The target is an SCP2 domain-containing protein from leotiomyceta.

Target sequence: MSLKNDKFPSSAAFDAINDALQASEADRKDAIKQGNAVFAFNLKNAAGETESWHIDLKNKGVVGKGPGDKPTVTLSLSESDFGALVAGKANAQRLFMSGKLKIKGDVMKATKLDPILKKAQTKAKL

Starting minibinder: EEIEFSPEAREIIAEVLAEGDELFAKRGGGSKRPIAFIYFMAYIVKAKERAAEEEAKEAEEKEQ

Modelled complex:
Amino acid sequence: MSLKNDKFPSSAAFDAINDALQASEADRKDAIKQGNAVFAFNLKNAAGETESWHIDLKNKGVVGKGPGDKPTVTLSLSESDFGALVAGKANAQRLFMSGKLKIKGDVMKATKLDPILKKAQTKAKL
Amino acid sequence: EEIEFSPEAREIIAEVLAEGDELFAKRGGGSKRPIAFIYFMAYIVKAKERAAEEEAKEAEEKEQ
């Protein structure tokens, strides 16, 4: 409910997303199943300040402040671009290709949890 | 700090993100937008996984 940070106006979207996840157990469970990841969002405002939020679609199906515990995917973009993206006024492909959206993840996690790379994980000793 | 993707991996990310953008545009109107954005995030995971697979393949070839 108080996820919005007034210095980052687009962060109001995190409240809306969290409200949607909490309104329906079925939707929350489906989101966890399809996401199966913890998403960290690093937003930068016009003053150059940066803040983080996370969306946990691996365990609890909730939105929180900060980068979360061991985020699987980290997205970095300006708060204004984030606002345009969630409003449907910008698209992720263009933001990514122009360098305005940066996507990174845990390299070790990607190697161990990537379904296509499962054979590499099974090769490691327990 | 920042992982630079190869040209091939970047192209894969762009293609998967375009698929996600199209889904979000179709489903993201009005009160459904927060739910539609959640499904769009699954495409971001798919894009990252596909890019990591491509980079791992490239690294294996380099070691030979």

Nothing is measured at the bench: every structure and every call on binding is a computed prediction.

## Design 1

Binding is evaluated for R33L, F37I and M41Y, which are predicted to hurt it badly. In the binder's second helix, R33 originally touches target A87, F37 sits against target I17, F82, L85 and V86, and M41 reaches target F39, F41, I55 and L57. The variant cannot be placed reliably. A smaller, branched residue and a rigid phenol may fit these greasy surfaces poorly. The starting sequence remains the working design.

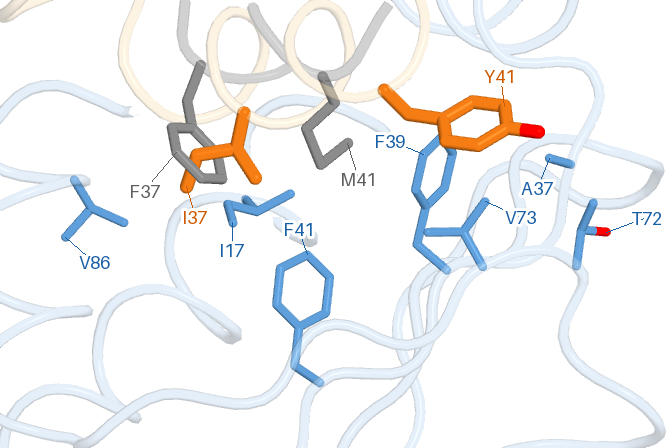
Binder changes M41Y and F37I, with old side chains gray, new ones orange, and target residues including I17, F39, F41 and V86 blue. Here and below, any dashes link polar atoms that lie close in one sampled model; a bond that most other predictions lack is treated as absent in the text.

## Design 2

If we introduce A14M and F24Y, predicted binding holds steady. Both sit in the binder's first helix. Methionine touches target Q93, F96 and M97 but lacks the hydrogen bond that alanine's backbone makes to Q93. Tyrosine keeps the contact with target V86 and adds a bond to its backbone. The gains and loss may cancel, and neither change is kept.

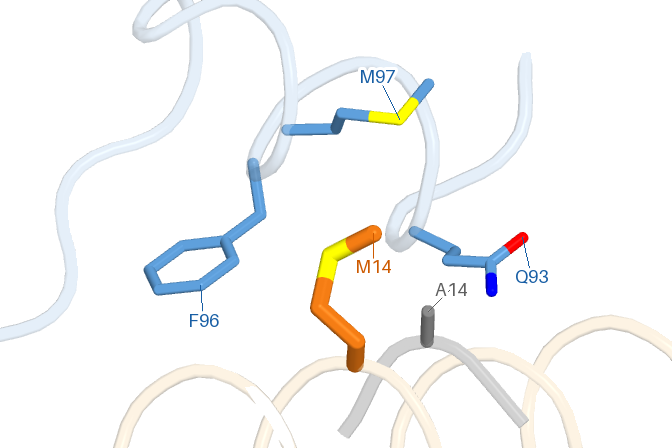
Binder change A14M beside target Q93, F96 and M97.

## Design 3

Here is the call for V45K and K48Y: predicted binding is up. In the second helix, valine touches only target F39, whereas lysine lies along target A37, F39 and V73 and hydrogen bonds to the G35 and N36 backbone. Its long hydrocarbon stem and polar tip seem suited to this spot. At binder position 48, tyrosine trades target V73 for I103 and K104 while retaining G105. Binder E2 also gains contact with target K104. Either change could drive the gain, and both enter the working design.

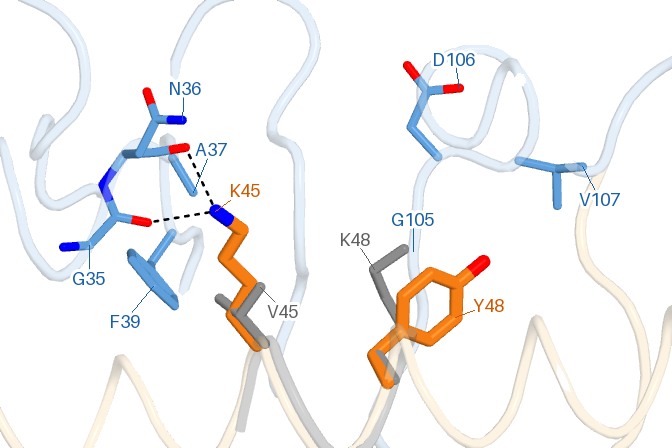
Binder changes K48Y and V45K with target G35, N36, F39 and G105.

## Design 4

For E1S and F5Y, the predicted effect on binding is strongly favorable. In the binder's opening loop, F5 only grazes target I103, but tyrosine rests against target F96 and hydrogen bonds to the I103 backbone. S1 gives up glutamate's faint contacts with target V107 and Q121, and binder E2 packs less closely with target K104. An anchoring hydroxyl is the likelier explanation, though the changes are not tested separately. Both are carried forward.

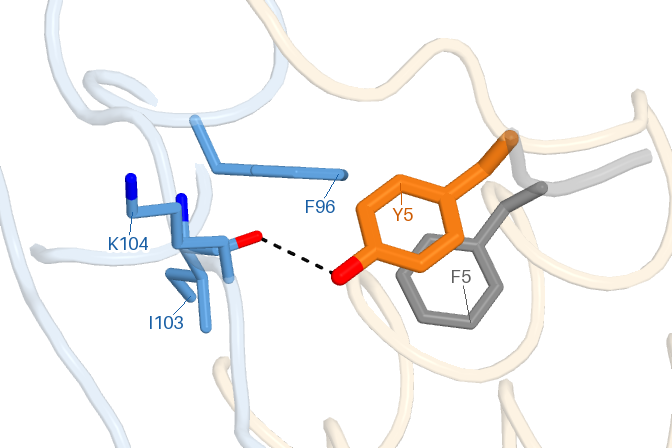
Binder change F5Y beside target F96, I103 and K104.

## Design 5

The E2Y and M41F variant is expected to bind much less strongly. Binder Y2 replaces a salt bridge to target K104 with packing against K104 and G105. The new phenylalanine meets the same target residues as methionine (F39, F41 and I55), but binder F37 loses target F41 and binder R33 loses target A87. A rigid ring may seat the helix less well than flexible methionine does. Both changes are dropped.

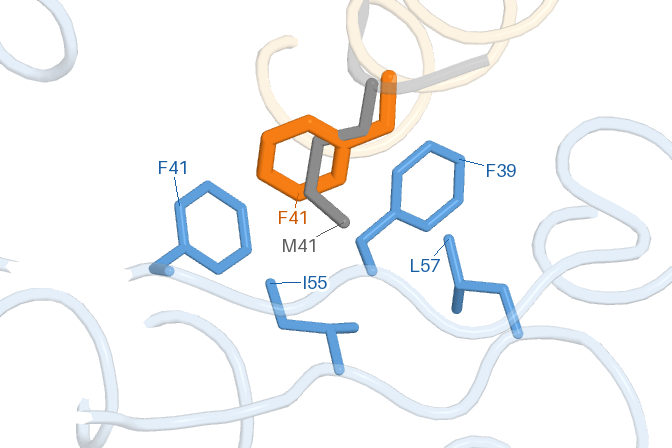
Binder change M41F among target F39, F41, I55 and L57.

## Design 6

Binding is evaluated for Y5D and R10M, which hurt it severely in the prediction. Aspartate makes no lasting contact, giving up tyrosine's hold on target F96 and the I103 backbone. In the first helix, methionine touches target F96 as arginine does. The binder shifts, and its Y48 picks up target I103. Losing the loop's anchor is the more plausible cause. The working design stands.

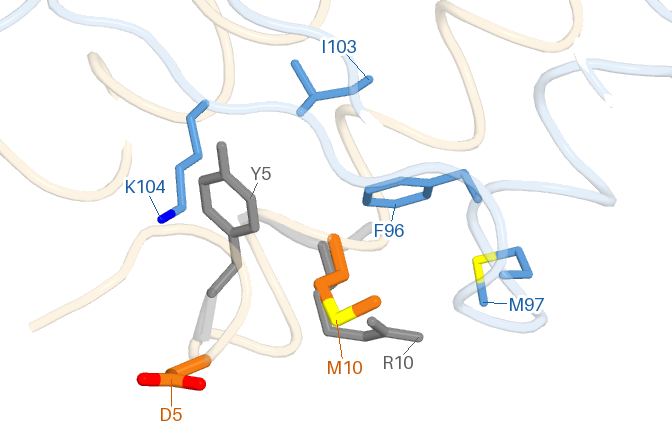
Binder changes R10M and Y5D near target F96, M97, I103 and K104.

## Design 7

If we introduce M41R and K45Q, we see far looser modelled binding. No dependable complex emerges, so only the old contacts offer clues. Arginine would bring a charge among target F39, F41 and I55, where burial is probably costly. Glutamine may also be too short to reproduce lysine's bonds to the target backbone at G35 and N36. Neither is kept.

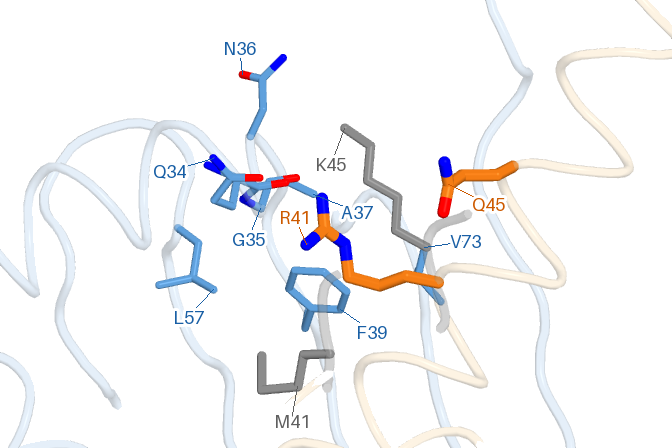
Binder changes K45Q and M41R, laid onto the earlier design's pose, with target G35, N36, F39 and L57.

## Design 8

Here is the call for L17Q and F40M: computed binding is sharply down. In the first helix, glutamine keeps leucine's contacts with target A92, Q93 and F96 but loses I103. In the second, methionine touches target L85 instead of A92, which binder I44 now meets. Binder K45 also loses its bond to target N36. A polar amide may suit leucine's largely nonpolar site poorly, though the missing ring could matter too. Both changes are discarded.

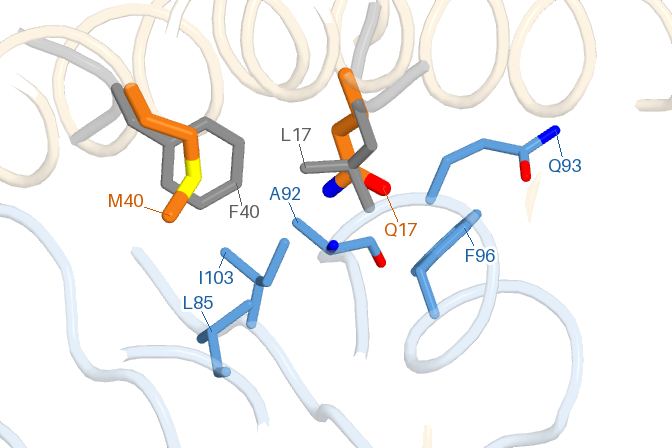
Binder changes L17Q and F40M with target L85, A92, Q93, F96 and I103.

## Design 9

For Y5F, Y39F and K45V, the predicted effect on binding is strongly unfavorable. Each removes a polar group from the binder. Position 5 loses target F96 and its bond to the I103 backbone. Position 39, in the second helix, still touches target D30 and Q34 and adds A31, but no longer bonds to D30. Position 45 retains only target F39. The lost hydrogen bonds probably matter, in unknown proportions. The working design is unchanged.

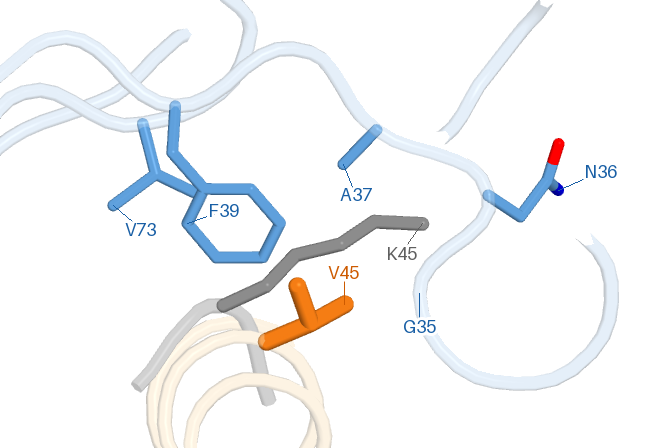
Binder change K45V beside target G35, N36, A37, F39 and V73.

## Design 10

The S1T and F37N variant is predicted to bind far less strongly. Its position on the target is uncertain. Binder S1 has no stable contact to lose, whereas binder F37 nestles among target I17, F41, F82, L85 and V86. A small polar asparagine in that hydrophobic pocket is the likelier problem. Neither change goes forward.

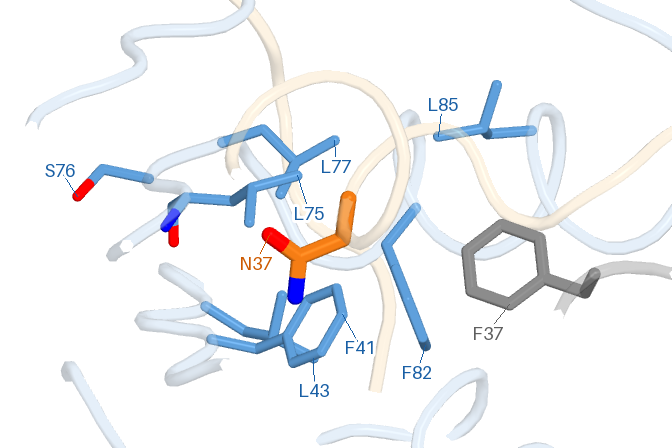
Binder change F37N, laid onto the earlier design's pose, with target F41, L75, F82 and L85.

## Design 11

Binding is evaluated for L17G, A18Q and D21F, which are computed to hurt it greatly. Beforehand, binder L17 covers target A92, Q93, F96 and I103, binder A18 touches target Q93, and binder D21 hydrogen bonds to the target backbone at A92 and Q93. The variant finds no convincing placement. Glycine removes packing and may loosen the first helix, while a phenyl ring cannot replace aspartate's bonds. All three are set aside.

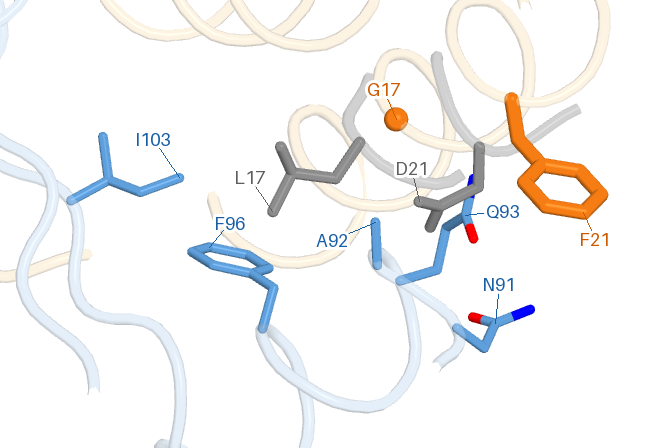
Binder changes L17G and D21F with target N91, A92, Q93, F96 and I103.

## Design 12

If we introduce Y5I, R33I and F37W, the prediction shows much looser binding. Binder I5 lets go of target F96 and I103, and binder I33 touches target V86 instead of A87. Tryptophan keeps most of phenylalanine's partners but misses target F82. Despite some new contacts elsewhere, binder I38 loses target L57 and binder I44 loses target I103. The larger ring may unsettle the helix, compounding the loop's release. None is kept.

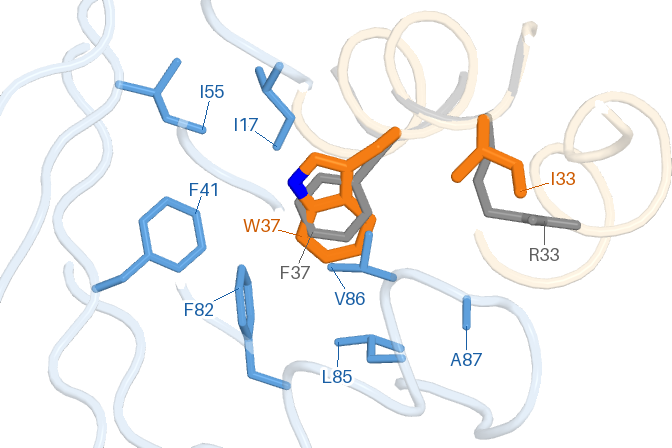
Binder changes F37W and R33I with target I17, F41, F82, V86 and A87.

## Design 13

Here is the call for Y39R and Y48N: predicted binding is far down. In the working design, Y39 bonds to target D30 and leans on Q34, while Y48 lies over target K104 and G105 and bonds to the G105 and D106 backbone. The variant yields no trustworthy complex. Both replacements can form hydrogen bonds, so the shape and reach of one or both tyrosines may be what is missing. The tyrosines stay.

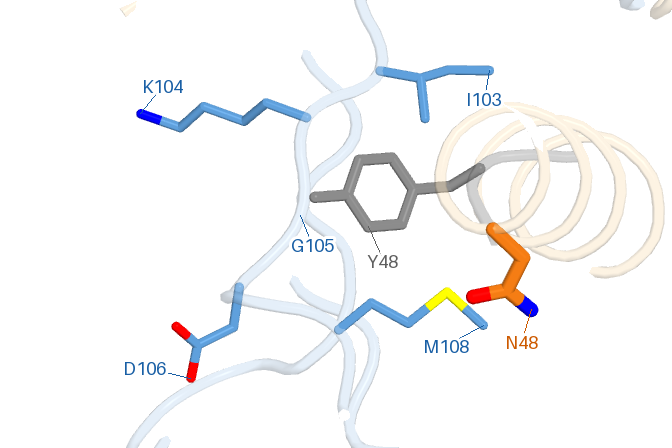
Binder change Y48N, laid onto the earlier design's pose, with target K104, G105 and D106.

## Design 14

For E2P, A18Q and E55M, the modelled effect on binding is favorable. Proline gives up the salt bridge to target K104, glutamine touches target Q93 as alanine does, and binder position 55, late in the second helix, has no lasting contact either way. Elsewhere, binder R10 gains a bond to the backbone of target M97, and binder Y48 gains target V73 and a bond to the V107 backbone. Contacts at the changed positions do not explain the gain. All three join the working design.

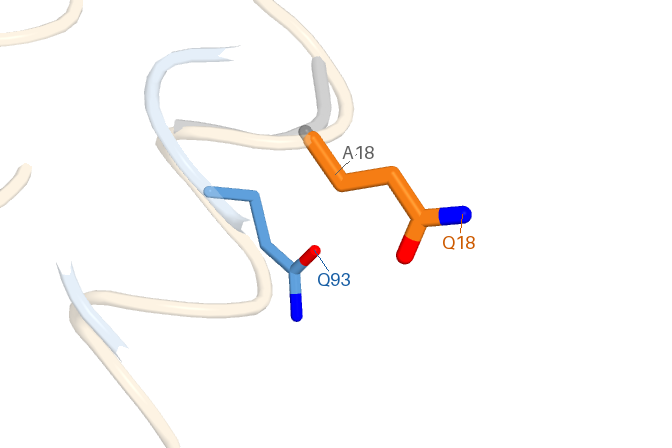
Binder change A18Q beside target Q93.

## Design 15

The Y5F, F37V and Y39T variant is expected to bind less strongly. Binder F5 again merely brushes target I103. Valine retains target I17 and V86 but loses F41, F82 and L85, and threonine bonds to target Q34 instead of D30. Binder R10 also releases target M97. An underfilled pocket and a looser loop could both contribute. The changes are dropped.

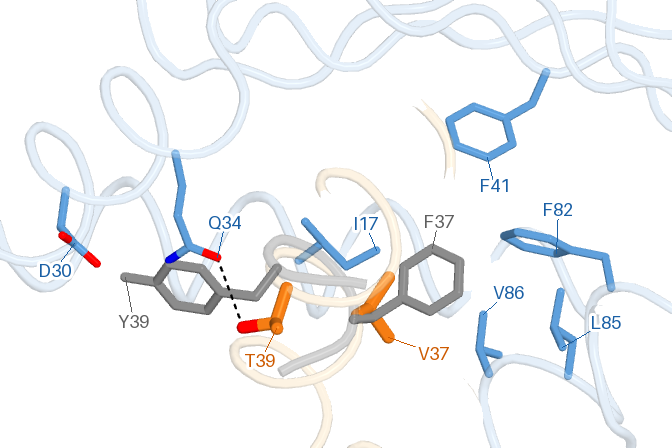
Binder changes F37V and Y39T with target I17, D30, Q34, F82 and V86.

## Design 16

Binding is evaluated for R10Q and A42I, which are predicted neither to help nor to hurt. Glutamine keeps target F96 but loses arginine's packing and hydrogen bond with M97. In the second helix, isoleucine settles against target Q34 and G35, where alanine only skims Q34 and F39. This may offset the losses, which include binder M41's contact with target L57, or both positions may simply be tolerant. Neither change is adopted.

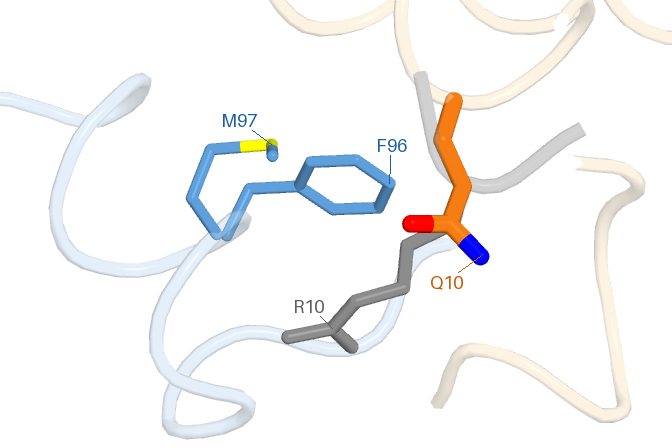
Binder change R10Q beside target F96 and M97.

## Design 17

If we introduce A14V, I35L and A42I, we see steady predicted binding. Valine adds target Q93 and F96 to alanine's contact with M97, while binder R10 loses its hold on M97. Early in the second helix, leucine keeps target D27 but loses A20, and binder I42 again meets target Q34 and G35. Contacts seem to be redistributed without net benefit, so the working design stays.

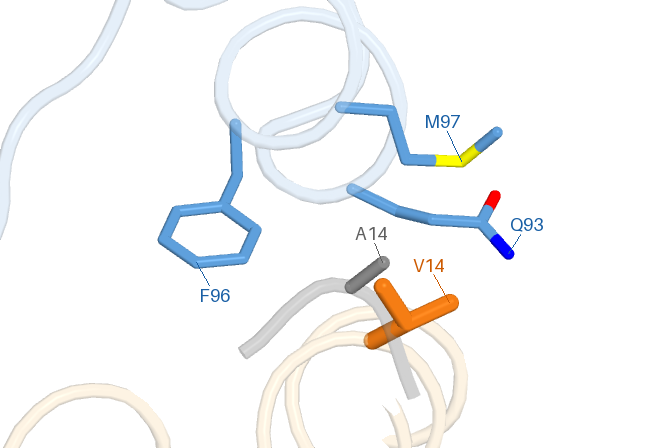
Binder change A14V beside target Q93, F96 and M97.

## The resulting binder

Design 14 is the best overall and is predicted to bind far better than the start. It carries E1S, E2P, F5Y, A18Q, V45K, K48Y and E55M.

Final sequence: SPIEYSPEAREIIAEVLQEGDELFAKRGGGSKRPIAFIYFMAYIKKAYERAAEEMAKEAEEKEQ

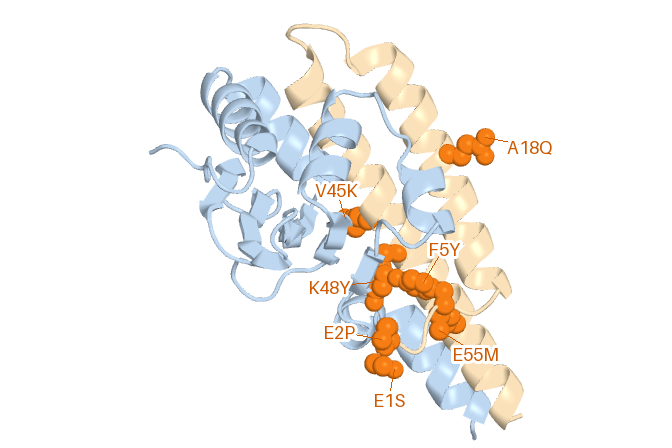
The whole final complex, with the target pale blue, the binder pale orange, and side chains that differ from the start as orange spheres.

## What the target wants

The predictions favor a closely fitted hydrophobic center bordered by hydrogen bonds, mostly to the target's backbone. Every design combines changes, so preferences at single positions are inferences.

At the center, the favored binder residues are phenylalanine at 37 for the pocket around target F82 and L85, flexible methionine at 41 against target F39, F41 and I55, and leucine at 17 beside target F96 and I103. Binder I13, I38 and I44 extend this surface but are never varied.

Around the edge, the predictions favor side chains that both pack and hydrogen bond. Binder Y5 reaches the target backbone at I103, D21 at A92 and Q93, K45 at G35 and N36, and Y48 at G105 and V107, while binder Y39 pairs with target D30. Binder positions 10, 14, 24, 35 and 42 accept some substitutions with little net effect, and the salt bridge from position 2 appears dispensable.

The predictions argue against polar or charged residues in the center, a larger or smaller side chain at binder position 37, a ring at 41, and stripping the edge residues of their reach or their hydrogen-bonding groups.